Engineer: The target is an ACT domain-containing protein from Pseudonocardia sulfidoxydans: MTALLSDRAAAPAVTYPSHRRVTAYVAGGLDGVLRVVTMLRGRRYKVRDLSVEVCDGVVESVVSCTVALTADEAALLVERLRRMPAVVSAEQV

The starting design is a 64-residue minibinder: SNQQAYRFGYESEEEYIEALEKKAERLRRRIRELEESGDGDPEFIARLKRALREVEERLRELRQ

Folding the sequences together gives this model.
């Protein structure tokens, strides 16, 4: 009986890490980009395919990366990004 | 709060407040542009408006 109940609890796709794309729109030019990258490094995210387009002035810089994360971990990363003062917006793509 | 300032790498509460003021200005500009264009995704605009309210509330707390 107990084994059957624990089997139904493992929804494979929800709990298994997959490669997820995250994009942040960042104020403050290169300084803002550095703050985002420093956060990613400091929290030890395994970042791949990092792309950065640095923009000065009123246009935001774009920081995009792929990270191996579960759905819950990706939601947390996006919320962390959205809370940063340098980050105007962030989305999972 | 000073704890939040240092967590985000700011060296003072004043620097943190300035960053939040800049973020609020950019959010207001982006929302205005999307609404004026008529092209904006309503769910995205709603998320930006929530972000703006959160920044404005944080600024009110810090300025007390």

How does it sit?

Analyst: All structures and binding outcomes here are computer predictions, not measurements. Binder Phe8, Tyr10, Tyr16 and Leu20 gather around target Pro85, while binder Lys23 hydrogen-bonds to the nearby target backbone. Binder Arg26 and Arg30 pair with target Glu60, and the binder's third helix reaches target Ser89 and Glu91. This design is our first reference.

Engineer: Trial 1 makes the binder swaps K23N, R26N and R53A. What happens?

Analyst: It is predicted to bind far more weakly, with no reliable placement. Binder Lys23 and Arg26 both donated hydrogen bonds to the target backbone, while Arg53 had no lasting contact. Shortening both donors may cost too much reach.

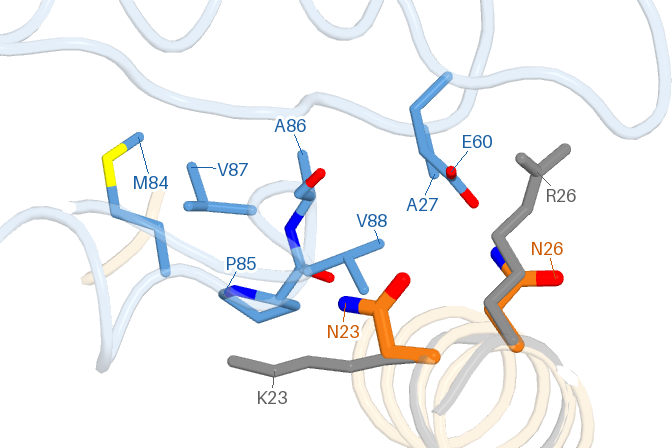
K23N and R26N overlaid on the reference pose near target Glu60 and Pro85, with old side chains gray, new ones orange and target residues blue. These views use one predicted model apiece and draw its polar contacts as dashes; some don't hold up in repeat predictions, and the text doesn't count them.

Engineer: What about F8W, L20F and R29K in trial 2?

Analyst: They are predicted to diminish binding sharply. Binder Phe8 and Leu20 lay against target Pro85, and binder Arg29 against target Val58. Larger rings might crowd the proline, but the new pose is uncertain.

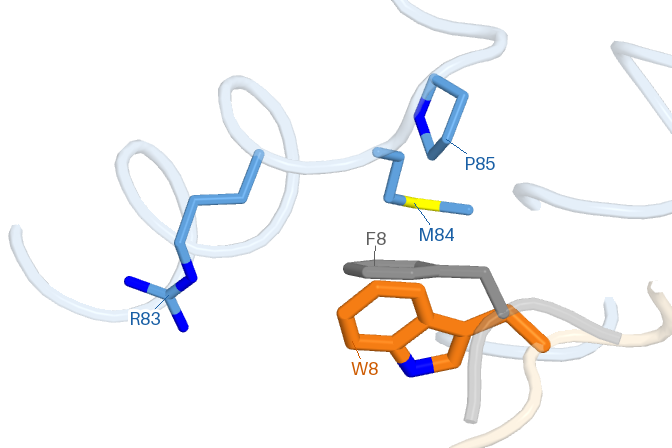
F8W overlaid on the reference pose beside target Arg83, Met84 and Pro85.

Engineer: Trial 3 brings Q4E, R47Q and A51D.

Analyst: This design is predicted to bind more tightly and becomes the reference. Binder Arg47 paired with target Glu91 but sat near the positive target Arg82. Neutral Gln47 instead hydrogen-bonds to that arginine, which binder Asp51 also grazes, while binder Glu4 stays clear. Relief of repulsion is plausible, though no swap is isolated.

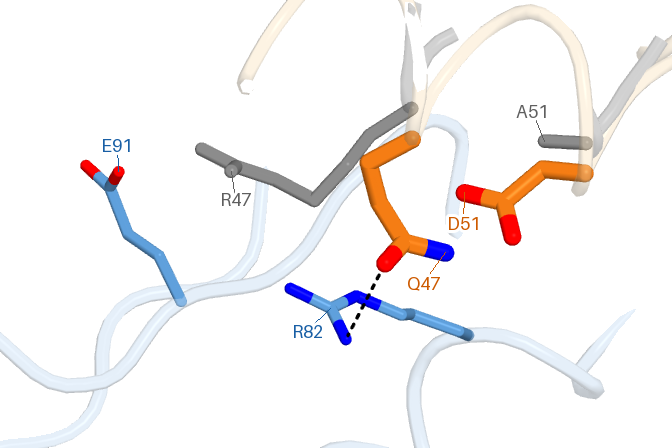
R47Q and A51D with target Arg82 and Glu91.

Engineer: How does trial 4 fare, with Y16W, A24V and R58M?

Analyst: Predicted binding is much weaker. Binder Tyr16 rested against target Pro85, which tryptophan only skims, and binder Lys23 loses its packing against target Val87. The other swapped positions make no lasting contact, so the larger ring may be a poor fit.

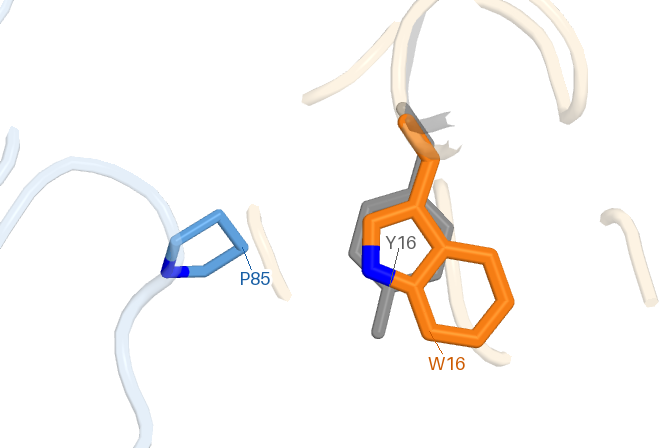
Y16W beside target Pro85.

Engineer: And R7E, L27R and F44N in trial 5?

Analyst: Together they are predicted to diminish binding greatly. Binder Glu7 pairs with target Arg43, and binder Arg27 bonds to the backbone of target Val88. However, the pose shifts, binder Asn44 is disengaged, and binder Phe8 loses its backbone bond to target Arg35. New contacts apparently need not repay those displaced.

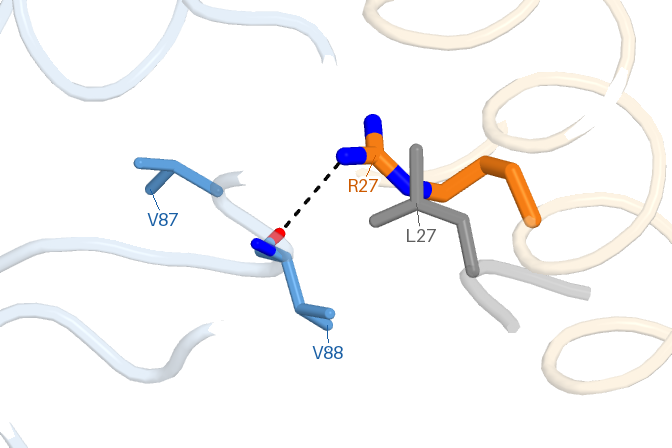
L27R with target Val87 and Val88.

Engineer: Trial 6 tries G9Y, R26S and L48S.

Analyst: It is predicted to bind much more weakly. Binder Ser26 still meets target Val88 but lacks arginine's salt bridge and backbone bonds, and binder Ser48 makes no lasting contact. Binder Tyr9 reaches target Thr38, yet neighbouring Phe8 loses its hold on target Arg35, Met84 and Pro85. Either disturbed patch could be responsible.

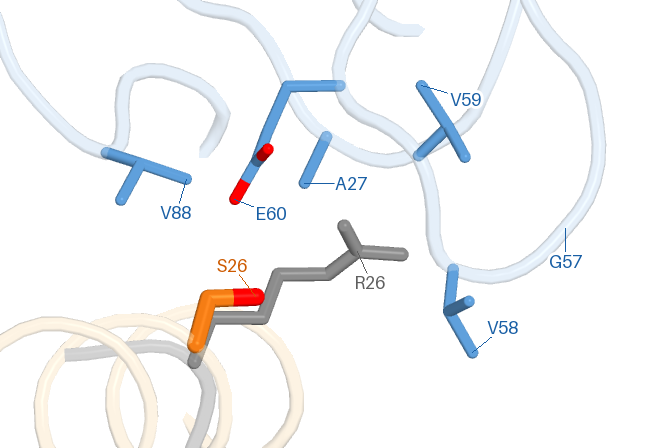
R26S among target Ala27, Gly57, Val58, Glu60 and Val88.

Engineer: What do L27F, R29S and R30N do in trial 7?

Analyst: Predicted binding falls steeply, and no dependable pose emerges. Binder Arg30 had bonded with target Glu60 and Ser89, and binder Leu27 touched target Val88. Losing that charge pair or adding a bulky ring might explain it.

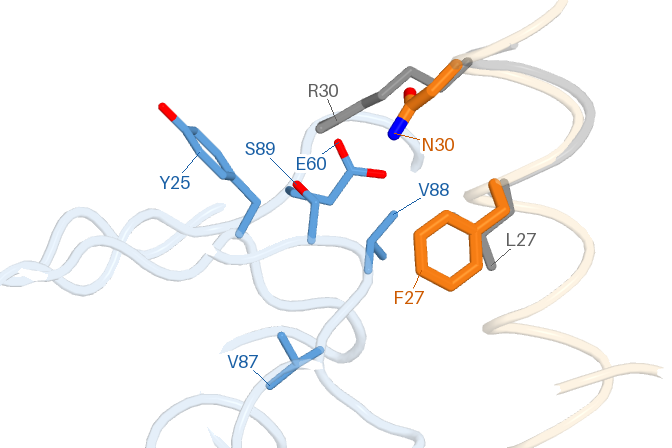
R30N and L27F overlaid on the reference pose near target Glu60, Val88 and Ser89.

Engineer: Trial 8 has Y10M, E15D and R29K.

Analyst: This variant is predicted to bind far more weakly. Binder Met10 keeps tyrosine's contacts with target Arg35 and Pro85, and the other swaps shed only glancing ones. The contacts don't explain so large a drop.

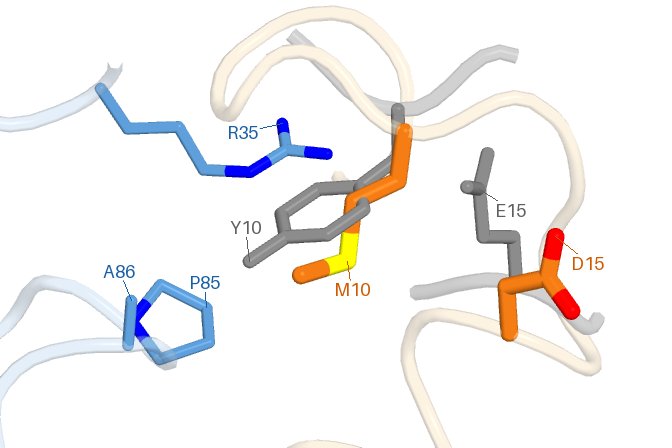
Y10M and E15D with target Arg35, Pro85 and Ala86.

Engineer: Trial 9 combines K23N and R26N with R58M.

Analyst: They are predicted to diminish binding severely, leaving the placement unresolved. The asparagine pair is shared with trial 1, which suggests that this design depends on the bonds made by binder Lys23, Arg26 or both.

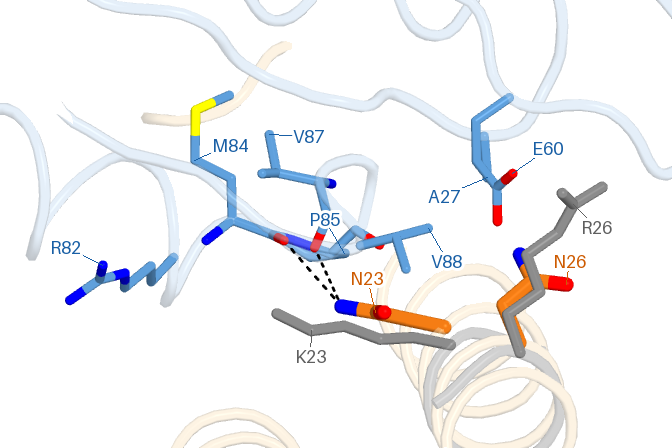
K23N and R26N near target Glu60, Arg82, Pro85 and Val87.

Engineer: What of Y16V, R30Y and D51E in trial 10?

Analyst: Much weaker binding is predicted, without a trustworthy pose. The swaps remove both a ring from beside target Pro85 and a positive partner for target Glu60, and either loss could matter.

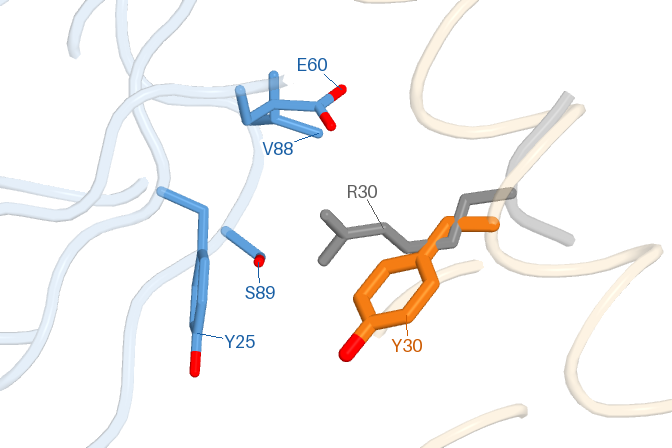
R30Y with target Tyr25, Glu60, Val88 and Ser89.

Engineer: Trial 11 makes Y10L, A19R and Q47N.

Analyst: The design is predicted to bind far more weakly, and its position is unclear. Binder Tyr10 lay against target Arg35 and Pro85, with binder Ala19 just reaching that proline. Leucine may cover less, arginine may crowd the site, and binder Asn47 may fall short of target Arg82.

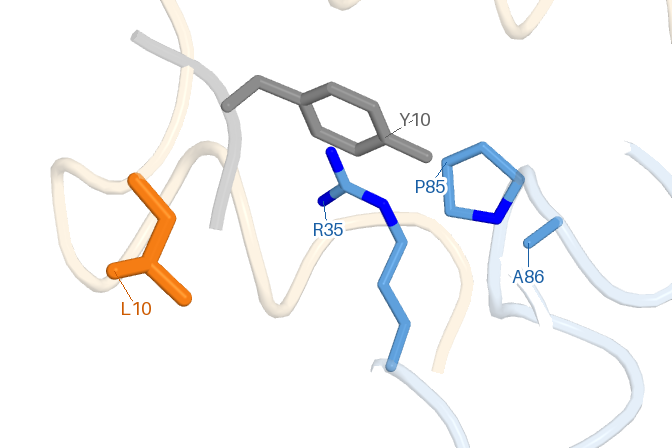
Y10L overlaid on the reference pose by target Arg35, Pro85 and Ala86.

Engineer: And trial 12, with R7E, Q47R and D51S?

Analyst: These are predicted to diminish binding. Binder Glu7 gains salt bridges to target Arg43, Arg80 and Arg83, but binder Arg47 again puts positive charge beside target Arg82, and binder Ser51 loses touch. Binder Phe8 also loses its backbone bond. This fits the repulsion inferred in trial 3.

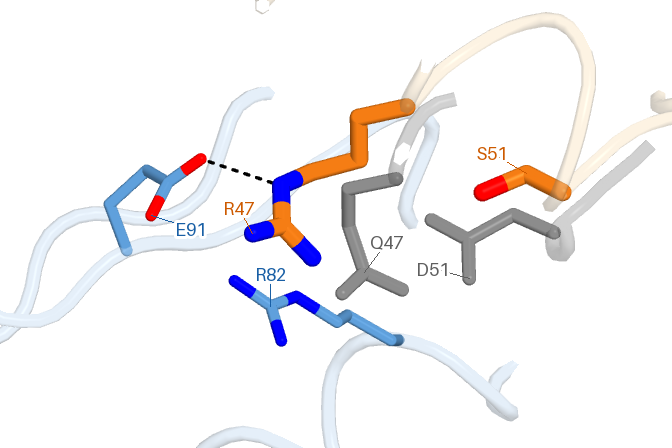
Q47R and D51S with target Arg82 and Glu91.

Engineer: Trial 13 tries S12T, K23N and L27R.

Analyst: They are predicted to boost binding, and this becomes the reference. Binder Lys23 bonded to the backbone of target Arg82, Met84 and Val87, whereas asparagine bonds to that of Pro85 and Val87. Binder Arg27 trades leucine's nonpolar contact for bonds to the backbone of target Arg82, Val87 and Val88. Binder Thr12 stays clear, and binder Arg26 lets go of target Gly57 and Val58. K23N and L27R each appeared in losing designs, so they may be complementary, with the shorter asparagine leaving room for arginine.

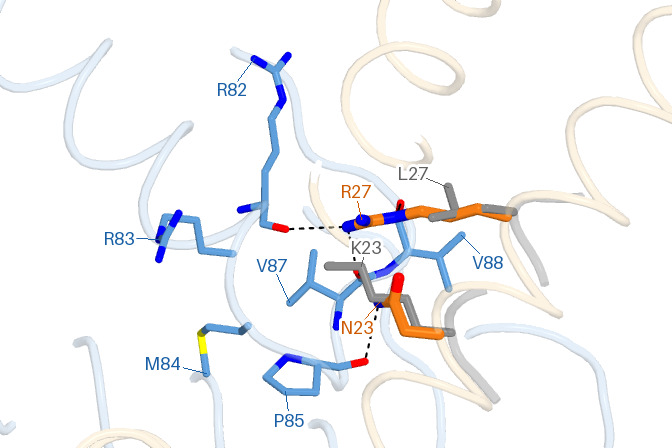
K23N and L27R with target Arg82, Pro85, Val87 and Val88.

Engineer: How about R28E, F44N and R58M in trial 14?

Analyst: The result is predicted to bind more weakly. Binder Phe44 covered target Ser89 and Glu91, while asparagine only brushes the latter. Binder Glu28 stays clear and Met58 grazes target Arg83, so the lost aromatic surface is a plausible cause.

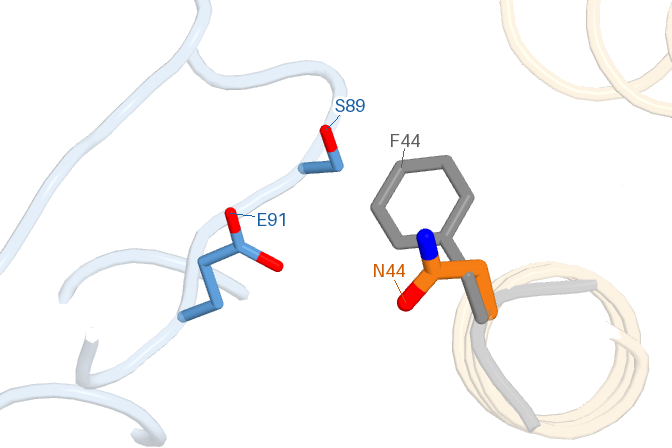
F44N beside target Ser89 and Glu91.

Engineer: Trial 15 brings R7E, R26N and R58M.

Analyst: Predicted binding is essentially unchanged, so the reference stays. Binder Asn26 has less contact with target Ala27 and Val88 than arginine had. Meanwhile, binder Glu7 turns repulsion from target Arg43 into a salt bridge, and binder Met58 settles against target Arg83. Gains and losses may cancel.

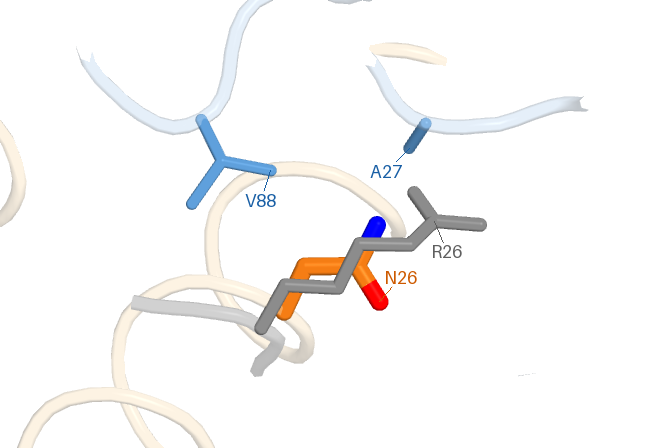
R26N beside target Ala27 and Val88.

Engineer: Trial 16 has R7E, Y16W and R58M.

Analyst: It is predicted to bind far more weakly, with no credible pose. R7E and R58M were tolerated in trial 15, so suspicion falls on replacing binder Tyr16 against target Pro85, as in trial 4.

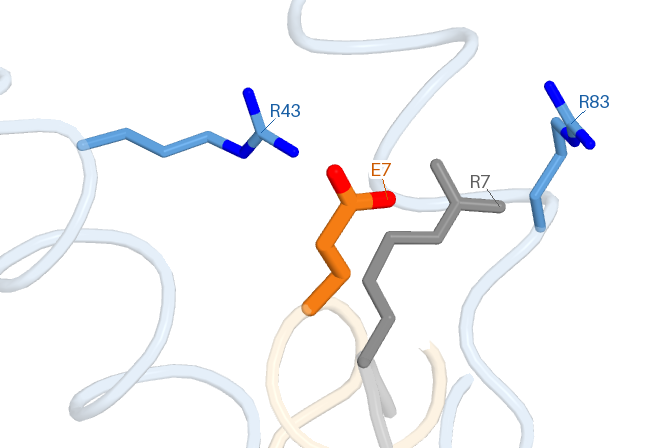
R7E with target Arg43 and Arg83.

Engineer: Which design is best overall?

Analyst: The predictions favor that of trial 13, carrying Q4E, S12T, K23N, L27R, R47Q and A51D: SNQEAYRFGYETEEEYIEALEKNAERRRRRIRELEESGDGDPEFIAQLKRDLREVEERLRELRQ

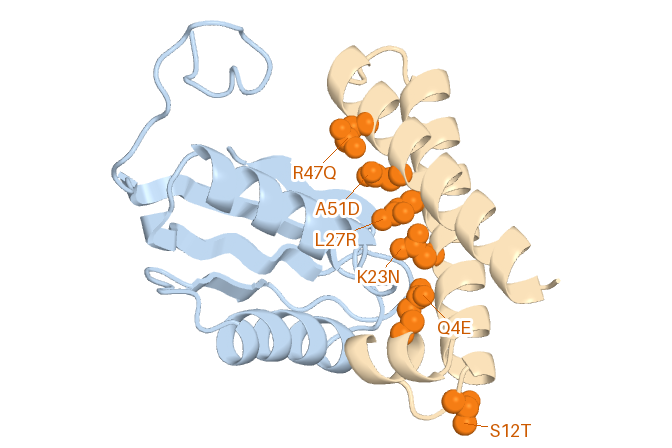
The final complex, with the target pale blue, the binder pale orange and side chains changed from the start as orange spheres.

Engineer: So what does this target want from a binder?

Analyst: The predictions favor a snug, largely aromatic cradle for target Pro85, made of binder Phe8, Tyr10, Tyr16, Ala19 and Leu20, with backbone bonds from binder Phe8 and Gly9 to target Arg35. They favor hydrogen-bond donors facing the target backbone between Arg82 and Val88, supplied by binder Asn23 and Arg27 together. Around these, the binder does best with positive Arg30 by target Glu60, aromatic Phe44 over target Ser89 and Glu91, and neutral Gln47 with acidic Asp51 by target Arg82.

They argue against enlarging or trimming the cradle's side chains, placing positive charge by target Arg82, and shortening binder positions 23 and 26 together without another donor such as Arg27. Because the swaps came in groups, each single-position preference remains an inference.